A tryptophan sits in the middle of this binding site, on a helix of the target, a NIPSNAP family protein from the Terrabacteria group. Its indole ring is one of several greasy side chains in a surface of helices and strands that also holds several arginines. The binder is a nanobody. All structures and effects described here come from a prediction model and may not reflect real binding.

Target sequence: MVYLVDSILVDPADASRYLELLETIYVPGAAKRGLTLVACWHTPEDLGEDVTVTAIWSFSDFAEWNEIRRKAVLDPAWHEWVEQATPLRKGGTRRFYYPASFSPLR

Starting nanobody: QVQLQQSGGGLVQAGGSLRLSCAASGRTSSIYYMGWFRQAPGKEREFVGGIIWSSGETTYADSVRGRFTISRDDAKATVYLQMNSLKPEDTAVYYCATPLQPSLLSSPNVKYIWGQGTQVTVSS

This is the structural model for those sequences.
């Protein structure tokens, strides 16, 4: 099992809109492509700093990742997501992880 | 790095055809995917269609499906957008683009390298 962690920075004023786009466009599309949502969290909006939205995904191996990537670029809904979400993002990262042997999720 | 140079475009009557070109230079062997986008005045940029370089697989927005065709010439590192049965609502600046880091494709954090844009105007 491979895990994929997105960590995205948005203005507090944009956090609700970004989460709405995730829920309505990205999450359904990701599920269709084989990318399993494990968790999605965000930092509190009222701390006087940018909100971090963290989404955790899983898939079986990197052969599956190549197929997920292929399906995304062939899916017009993924391109719609990119166009709507990009103006809201101030930054972010996406990283692959392997679970440690003691992790509850393996 | 990759640079994208566009050509083609112009004014055409409704029902007519145009072919746009997007020529890549630099590290063209790193290209995984080329997309076409358009932006009409006062509107948000929208996806038109795209092609996976190695397989030739294409996808299209519903608004252009059946009228537009994307192809590539691998030897020239060039992608074409053939636009048939053009309508006034196809009037826009058209852009080609390729992901800066293809391994992060499908990422919420994808960045593109953009061509300079080509005006297409369809008169009624």
């Amino acid at each position: 099992m491979v895990y994929l962690v997105d960590s995205i920075l948005v203005d507090p004023a944009d956090a609700s809109r970004y989460l709405e786009l995730l829920e309505t466009i990205y999450v359904p599309g990701a599920a269709k492509r084989g990318l399993t949502l494990v968790a999605c969290w965000h930092t509190p909006e009222d701390l006087g700093e940018d909100v971090t939205v963290t989404a955790i995904w899983s898939f079986s191996d990197f052969a599956e990742w190549n197929e997920i990537r292929r399906k995304a670029v062939l899916d017009p809904a993924w391109h719609e997501w990119v166009e709507q979400a990009t103006p809201l993002r101030k930054g972010g990262t996406r990283r692959f992880y392997y679970p440690a042997s003691f992790s509850p999720l393996r | 790095q990759v640079q994208l140079q566009q050509s083609g475009g112009g004014l055409v009557q409704a029902g007519g055809s145009l072919r746009l070109s997007c020529a890549a230079s630099g590290r063209t062997s790193s290209i995984y995917y080329m997309g076409w986008f358009r932006q009409a005045p006062g509107k948000e940029r929208e996806f038109v269609g795209g092609i996976i370089w190695s397989s030739g697989e294409t996808t299209y927005a519903d608004s252009v499906r059946g009228r537009f065709t994307i192809s590539r010439d691998d030897a020239k590192a060039t992608v074409y957008l053939q636009m048939n049965s053009l309508k006034p609502e196809d009037t826009a600046v058209y852009y080609c683009a390729t992901p800066l880091q293809p391994s992060l494709l499908s990422s919420p954090n994808v960045k593109y390298i953009w061509g300079q844009g080509t005006q297409v105007t369809v008169s009624s």

Residues are numbered sequentially along each chain, not by an antibody scheme, which makes that tryptophan Trp78. The binder's CDR1 and CDR2 loops lie against the target's Arg69 to His79, its framework reaches Pro76, His79 and Glu83, and CDR3 spans helices and strands. Below, changed residues are always the binder's and the partners they touch are the target's. Each design builds on the running best, initially the starting nanobody.

## Design 1: positions 32, 52, 58 and 107

The changes are Tyr32 to Phe, Ile52 to Pro, Thr58 to Ser and Ser107 to Pro. Tyr32 rests on Arg69, Ile52 covers Arg70, Val73 and Leu74, Thr58 grazes Leu74, and Ser107 meets Arg94. The predicted consequence is greatly weakened binding. No reliable complex emerges. Prolines restrict the backbone and may distort CDR2 or CDR3, but no change can be singled out.

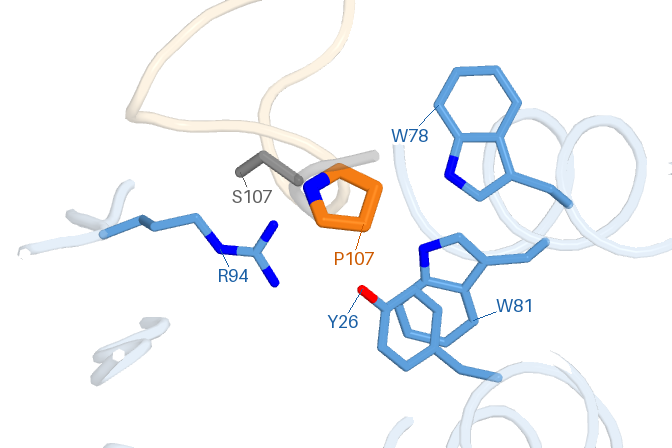
Ser107 to Pro near target Tyr26, Trp78, Trp81 and Arg94, with the old side chain gray, the new one orange and the target's residues blue. In every panel, a dashed line is a polar contact in that particular model; the text goes by what most predictions agree on, which may be fewer bonds.

## Design 2: positions 57, 106, 107 and 110

Next come Glu57 to Leu, Ser106 to Asn, Ser107 to Trp and Val110 to Ala. Glu57 forms a salt bridge with Arg70, Ser106 hydrogen-bonds to Tyr26, Trp78 and Arg94, Ser107 touches Arg94, and Val110 lies on Trp78 and Val82. With these changes, predicted affinity falls steeply. The binder's placement becomes uncertain. Losing a charge pair and shrinking a greasy contact could both contribute.

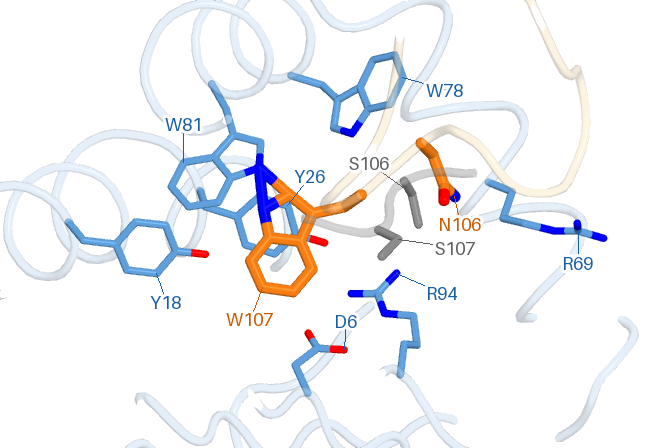
Ser107 to Trp and Ser106 to Asn, with target residues including Tyr26, Trp78 and Arg94.

## Design 3: positions 33, 57, 59 and 106

This design combines Tyr33 to Phe, Glu57 to Trp, Thr59 to Tyr and Ser106 to Ile. Tyr33 touches Val73 and His79, Glu57 pairs with Arg70, Thr59 hydrogen-bonds to Leu74's backbone, and Ser106 bonds to Tyr26, Trp78 and Arg94. Bearing these substitutions, the binder is expected to bind far less strongly. It finds no convincing position, perhaps because bulky rings replace CDR2's polar contacts.

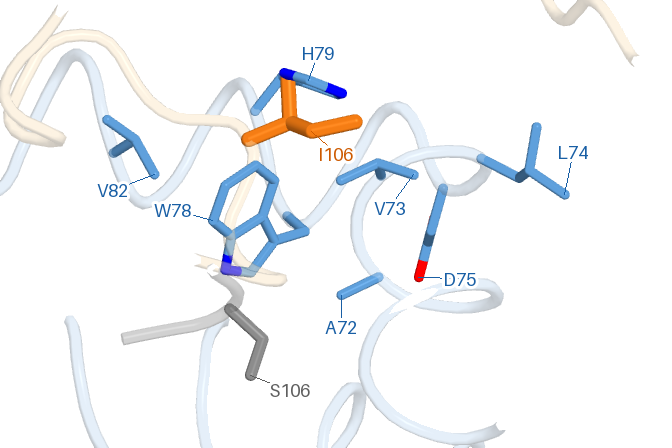
Ser106 to Ile, laid onto the earlier design's pose, with target residues including Val73, Trp78 and His79.

## Design 4: position 33

Tyr33 to Phe now comes alone, in CDR1. The tyrosine lies against Val73 and His79 and hydrogen-bonds to the histidine. The modelled consequence is strengthened binding, and this becomes the running best. Phenylalanine keeps the packing without the hydrogen bond, suggesting that the ring is what this spot needs. CDR3 also shifts: binder Pro108 leaves target Asp6 and Trp81 for Gly92, Thr93 and Arg94, so the benefit may be partly indirect.

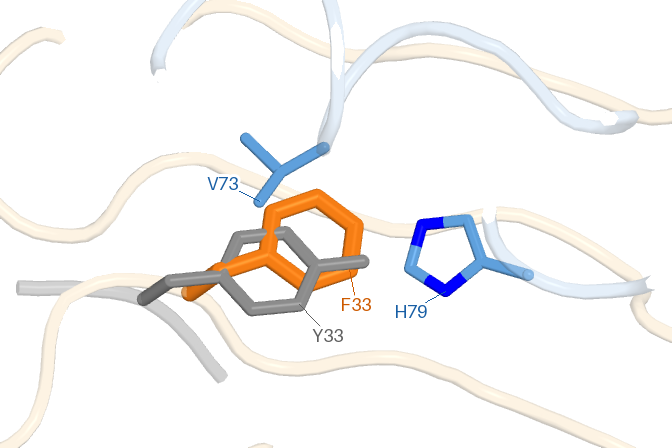
Tyr33 to Phe beside target Val73 and His79.

## Design 5: positions 32, 59, 104 and 107

The changes are Tyr32 to Asp, Thr59 to Tyr, Leu104 to Gly and Ser107 to Ile. Tyr32 now covers Arg69 and Val73, Thr59 bonds to Leu74, Leu104 touches Phe96, and Ser107 has no stable partner. With this set, computed affinity drops sharply. Asp32 and Gly104 lose touch with the target, Tyr59 trades Leu74 for Pro76, and Ile107 reaches Arg89. The new contacts apparently cannot replace the old.

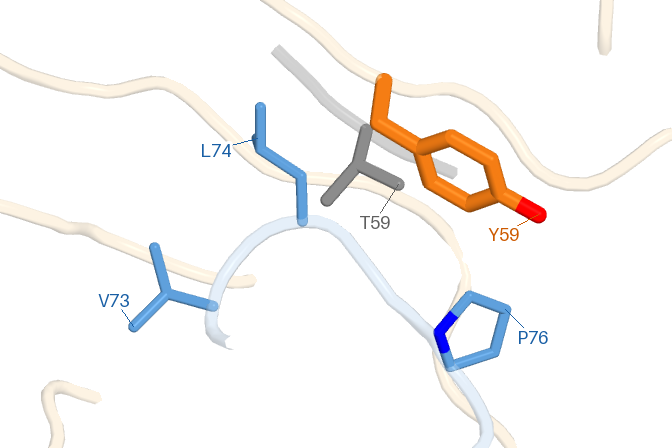
Thr59 to Tyr near target Val73, Leu74 and Pro76.

## Design 6: position 112

Tyr112 to Leu replaces a CDR3 residue that hydrogen-bonds to His79 and leans on Val82. Bearing this substitution, the binder is predicted to bind about as strongly, and the running best stays. Leucine only brushes Glu83, so the tyrosine's contacts seem dispensable.

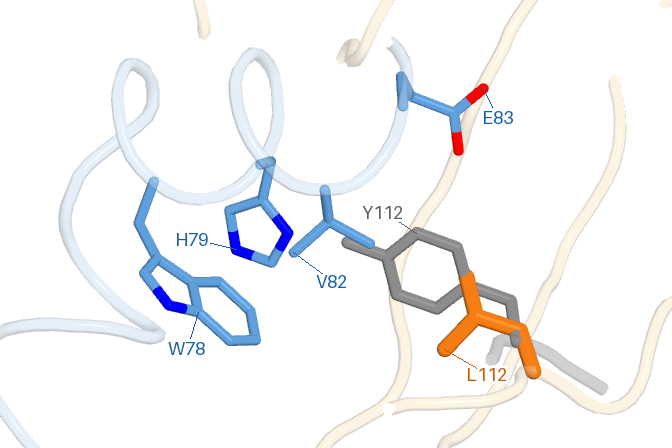
Tyr112 to Leu with target Trp78, His79, Val82 and Glu83.

## Design 7: position 32

Tyr32 to Arg replaces the ring lying over Arg69 and Val73. The expected consequence is weakened binding. The arginine makes no lasting contact, and binder Ile52 loses target Arg70. Nearby positive charges may repel it, but aspartate also failed to engage here, so lost ring packing is the simpler explanation.

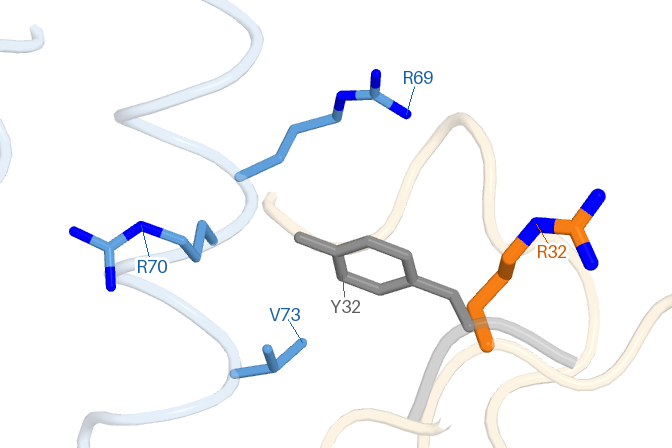
Tyr32 to Arg near target Arg69, Arg70 and Val73.

## Design 8: position 109

Asn109 to Ser shortens a CDR3 side chain that hydrogen-bonds to Arg89. With this change, predicted affinity stays about where it was, and the asparagine is retained. Serine hardly reaches Arg89, suggesting that the bond is worth little, as is common where water competes.

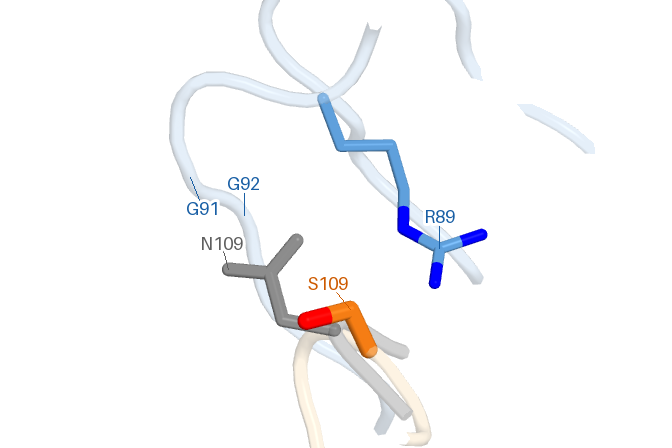
Asn109 to Ser beside target Arg89, Gly91 and Gly92.

## Design 9: position 103

Ser103 to Arg enlarges a CDR3 residue that only skims Arg69. Bearing it, the binder binds with essentially unchanged modelled strength, so it is not adopted. Arg103 makes a backbone hydrogen bond to Trp65, while binder Pro108 slides from target Gly92, Thr93 and Arg94 to Asp6. Gains and losses may cancel.

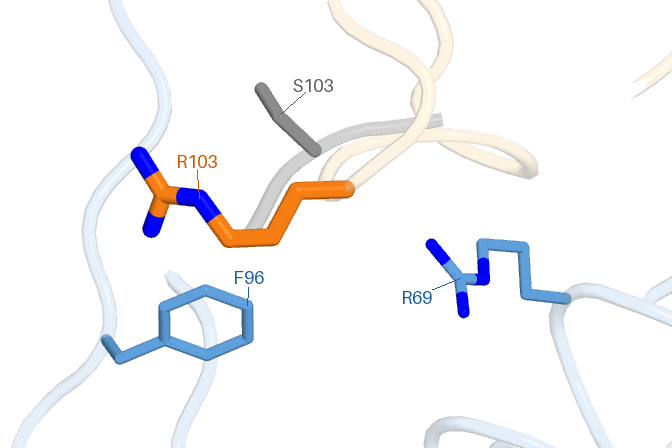
Ser103 to Arg near target Arg69 and Phe96.

## Design 10: positions 102, 105, 109 and 110

CDR3 receives Pro102 to Arg, Leu105 to Met, Asn109 to Ile and Val110 to Ile. Pro102's backbone bonds to Arg69, Leu105 grazes Arg94 and Phe96, Asn109 bonds to Arg89, and Val110 rests on Trp78 and Val82. The predicted consequence is stronger binding, and all four enter the running best.

Arg102 has no consistent partner, Met105 lies along Arg69, Ile109 meets Arg89 and Gly91, and Ile110 keeps valine's contacts. Arginine's charged tip sits on a hydrocarbon stem, so greasy side chains can pack against it. That may explain the gain, though the credit belongs to the group.

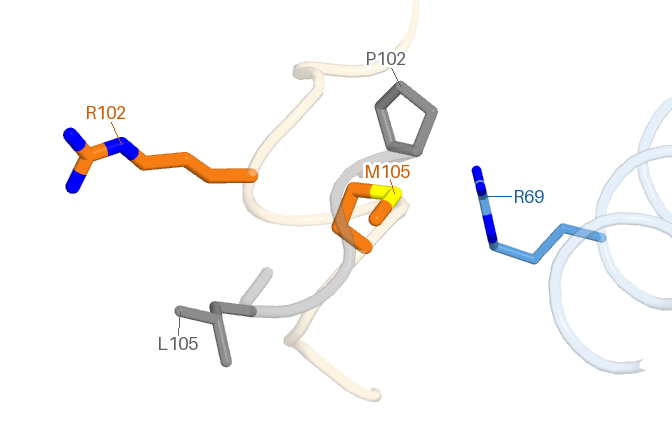
Leu105 to Met and Pro102 to Arg near target Arg69, with the old binder laid onto the new pose.

## Design 11: positions 33, 59, 105 and 110

The changes are Phe33 to Val, Thr59 to Phe, Met105 to Asp and Ile110 to Phe. The old residues touch, respectively, Val73 and His79, Leu74, Arg69, and Trp78 and Val82. With these changes, expected affinity falls a long way. The complex cannot be placed with confidence, plausibly because several fitted contacts are disturbed at once.

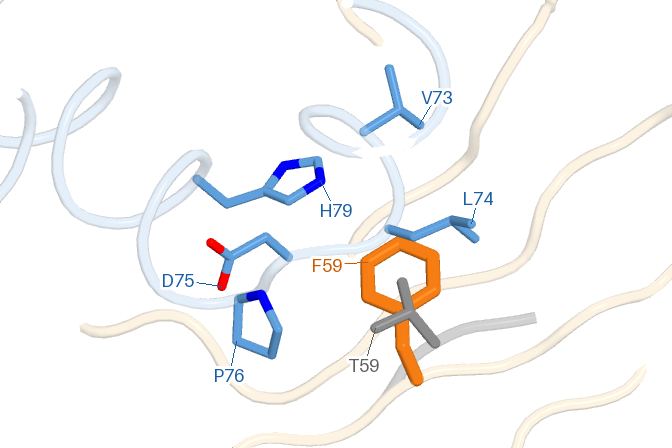
Thr59 to Phe with target residues including Leu74, Asp75 and Pro76.

## Design 12: position 104

Leu104 to Val shortens a CDR3 side chain that now rests on Trp78. Bearing valine, the binder is predicted to bind less strongly. Val104 touches Arg69 instead, and is probably too short to reach the indole.

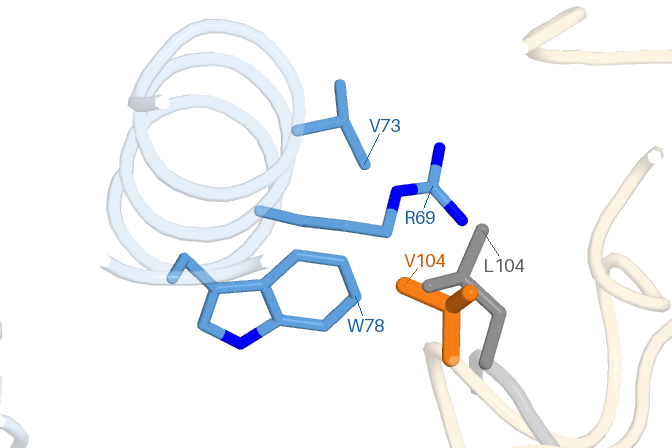
Leu104 to Val among target Arg69, Val73 and Trp78.

## Design 13: position 106

Ser106 to Tyr replaces a serine that by now only brushes Arg94. The computed consequence is strengthened binding, giving a new running best. Tyr106 packs against Phe96, binder Leu104 gains target Val73, and the backbones of binder Met105 and Ser107 hydrogen-bond to target Trp65 and Arg94, respectively. The aromatic pairing likely helps seat the whole loop.

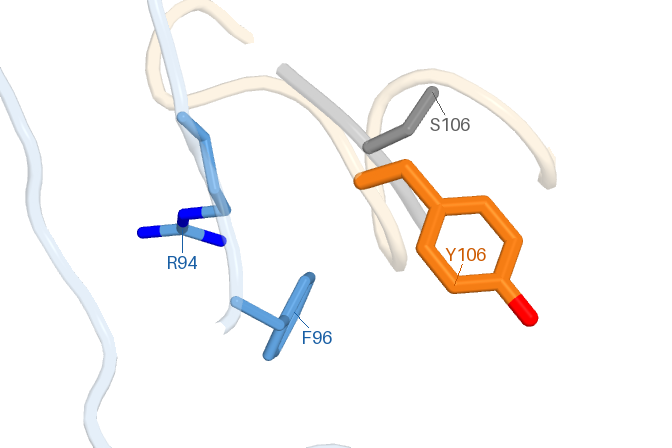
Ser106 to Tyr beside target Arg94 and Phe96.

## Design 14: positions 33, 59, 104 and 108

Here we have Phe33 to Gln, Thr59 to Ile, Leu104 to Trp and Pro108 to Asp. Phe33 covers Val73 and His79, Thr59 bonds to Leu74, Leu104 lies on Val73 and Trp78, and Pro108 nestles against Ile8, Gly92, Thr93 and Arg94. With this combination, predicted affinity plunges. No dependable arrangement remains. Polar groups on greasy patches and crowding by the tryptophan are both possible causes.

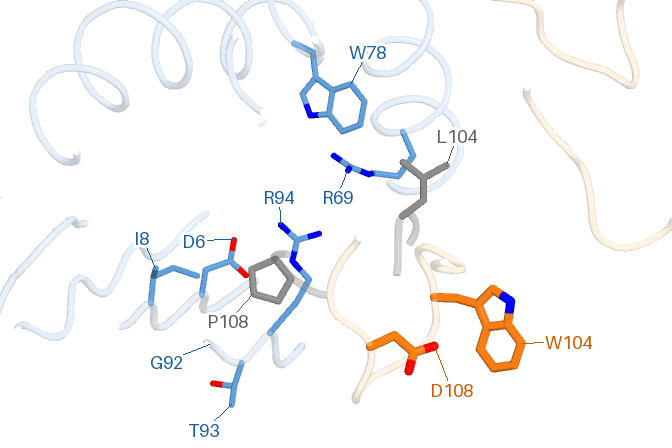
Pro108 to Asp and Leu104 to Trp, laid onto the earlier design's pose, with target residues including Ile8, Trp78 and Arg94.

## Design 15: position 108

Pro108 to Lys replaces the ring set against Ile8, Gly92, Thr93 and Arg94, whose backbone also bonds to Arg89. Bearing lysine, the binder is expected to bind much less strongly. Lys108 retains only Arg94, and binder Leu104 and Met105 lose their backbone bonds to target Arg69 and Trp65. Proline probably both fills this spot and holds CDR3 in shape.

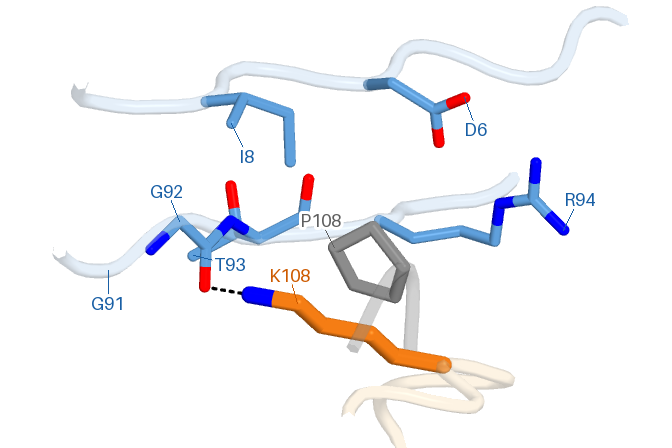
Pro108 to Lys with target residues including Ile8, Gly92, Thr93 and Arg94.

## Design 16: positions 106, 108, 109 and 110

The changes are Tyr106 to Phe, Pro108 to Gly, Ile109 to Asn and Ile110 to Val. Tyr106 touches Phe96, Pro108 the strands around Ile8, Ile109 Arg89 and Gly91, and Ile110 Trp78 and Val82. The predicted consequence is weaker binding. Phe106 swaps Phe96 for a backbone bond with Arg94, Gly108 keeps only its bond to Arg89, Asn109 bonds to Thr86, and Val110 retains its partners. Binder residues 104 and 105 loosen as they did with lysine, which suggests, without proving, that the missing proline is responsible.

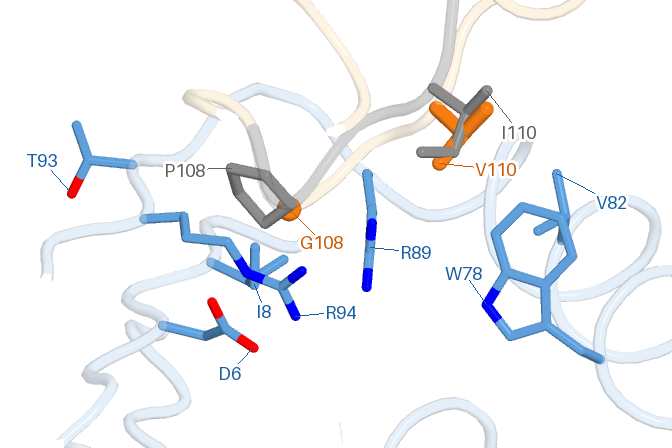
Pro108 to Gly and Ile110 to Val, with target residues including Ile8, Trp78, Val82 and Arg94.

## Design 17: position 110

Ile110 to Pro alters the residue lying on Trp78 and Val82. With proline, modelled affinity holds roughly level, and the running best stands. Pro110 keeps both partners. Binder Ile109 gains target Ile8 and Trp81, perhaps offsetting backbone bonds lost at binder positions 104 and 105.

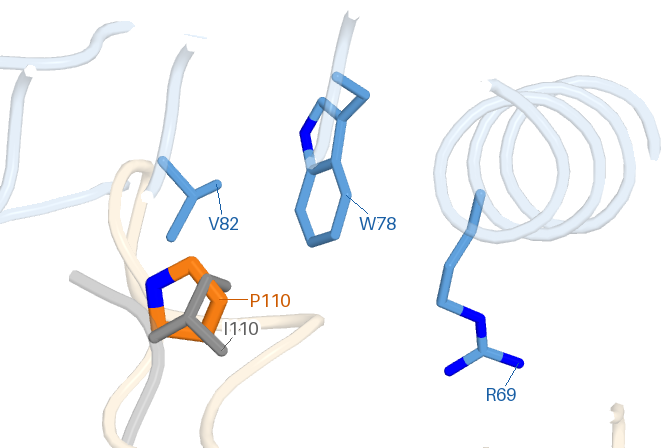
Ile110 to Pro with target Arg69, Trp78 and Val82.

## Design 18: positions 102, 105, 108 and 109

This design makes Arg102 to Glu, Met105 to Trp, Pro108 to Gly and Ile109 to Asn. Arg102 has no regular partner, Met105 touches Trp65, Asn66 and Arg69, Pro108 sits on the strands, and Ile109 meets Arg89 and Gly91. Bearing these substitutions, the binder is predicted to bind less strongly. Glu102 stays unengaged and Trp105 packs on Trp65 and Arg69, but Gly108 and Asn109 give up most of their packing, and binder Tyr106 leaves target Phe96. A looser CDR3 is again a plausible cause.

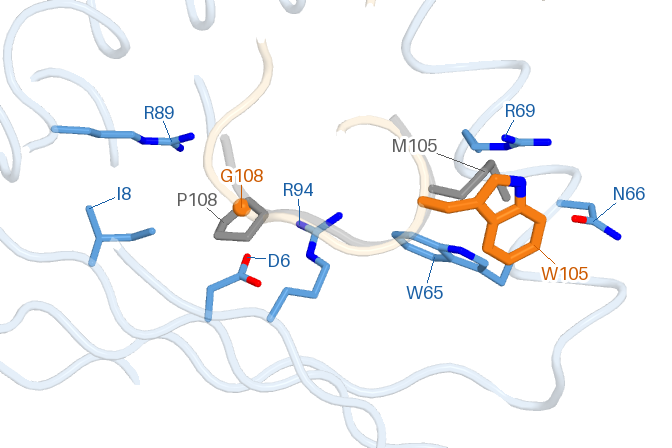
Pro108 to Gly and Met105 to Trp, with target residues including Ile8, Trp65, Arg69 and Arg94.

## Design 19: position 110

Ile110 to Val trims the side chain touching Trp78 and Val82. The expected consequence is preserved binding, and isoleucine stays. Valine keeps Trp78 and releases Val82, so a compact greasy residue seems sufficient.

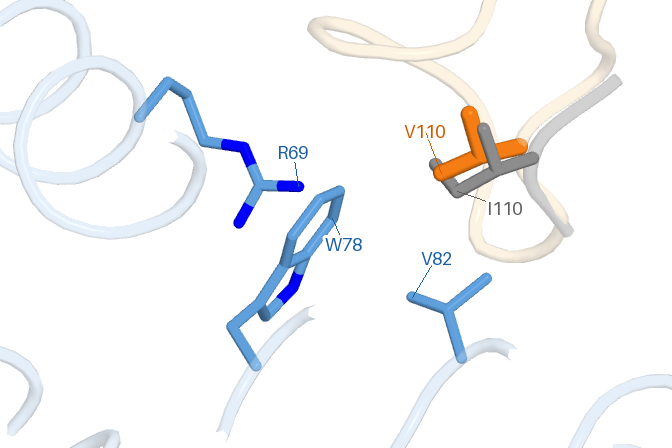
Ile110 to Val with target Arg69, Trp78 and Val82.

## What the target wants

The overall best is design 13, which carries Tyr33 to Phe, Pro102 to Arg, Leu105 to Met, Ser106 to Tyr, Asn109 to Ile and Val110 to Ile. Its interface is modelled with confidence, and it is predicted to bind far more strongly than the starting nanobody.

Final sequence: QVQLQQSGGGLVQAGGSLRLSCAASGRTSSIYFMGWFRQAPGKEREFVGGIIWSSGETTYADSVRGRFTISRDDAKATVYLQMNSLKPEDTAVYYCATPLQRSLMYSPIIKYIWGQGTQVTVSS

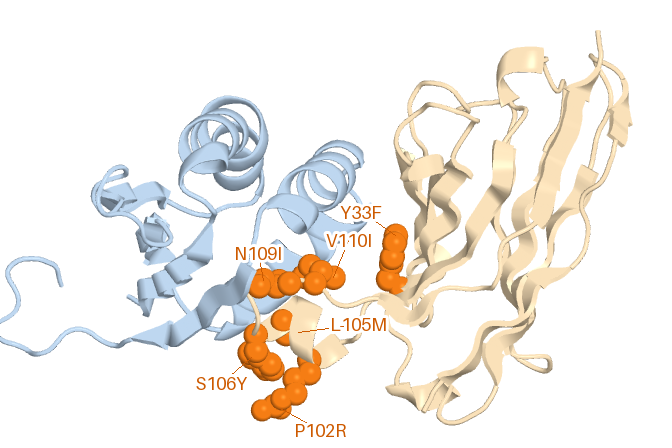
The final complex, with the target pale blue, the binder pale orange and side chains that differ from the start as orange spheres.

The predictions favor greasy packing across the target's helices and strands. On the helices, they favor binder Phe33 against Val73 and His79, a leucine's reach at 104 toward Trp78, and compact isoleucine, valine or proline at 110. On the strands, they favor binder Tyr106 against Phe96 and, above all, Pro108 against Ile8 and Gly92 to Arg94. Binder Met105 and Ile109 suit the stems of target Arg69 and Arg89, though they were only introduced in a group. Positions 103, 109 and 112 tolerated the single changes tried.

The best model also keeps binder Ile52 on target Val73 and Leu74, and the salt bridges from binder Glu57 and Arg45 to target Arg70 and Glu83. Binder Thr59 keeps its hydrogen bond to target Leu74. None of these was tested alone, but every design altering position 52, 57 or 59 fared far worse. The predictions argue against disturbing those CDR2 contacts, putting a charge in place of Tyr32, shortening Leu104 or giving up Pro108.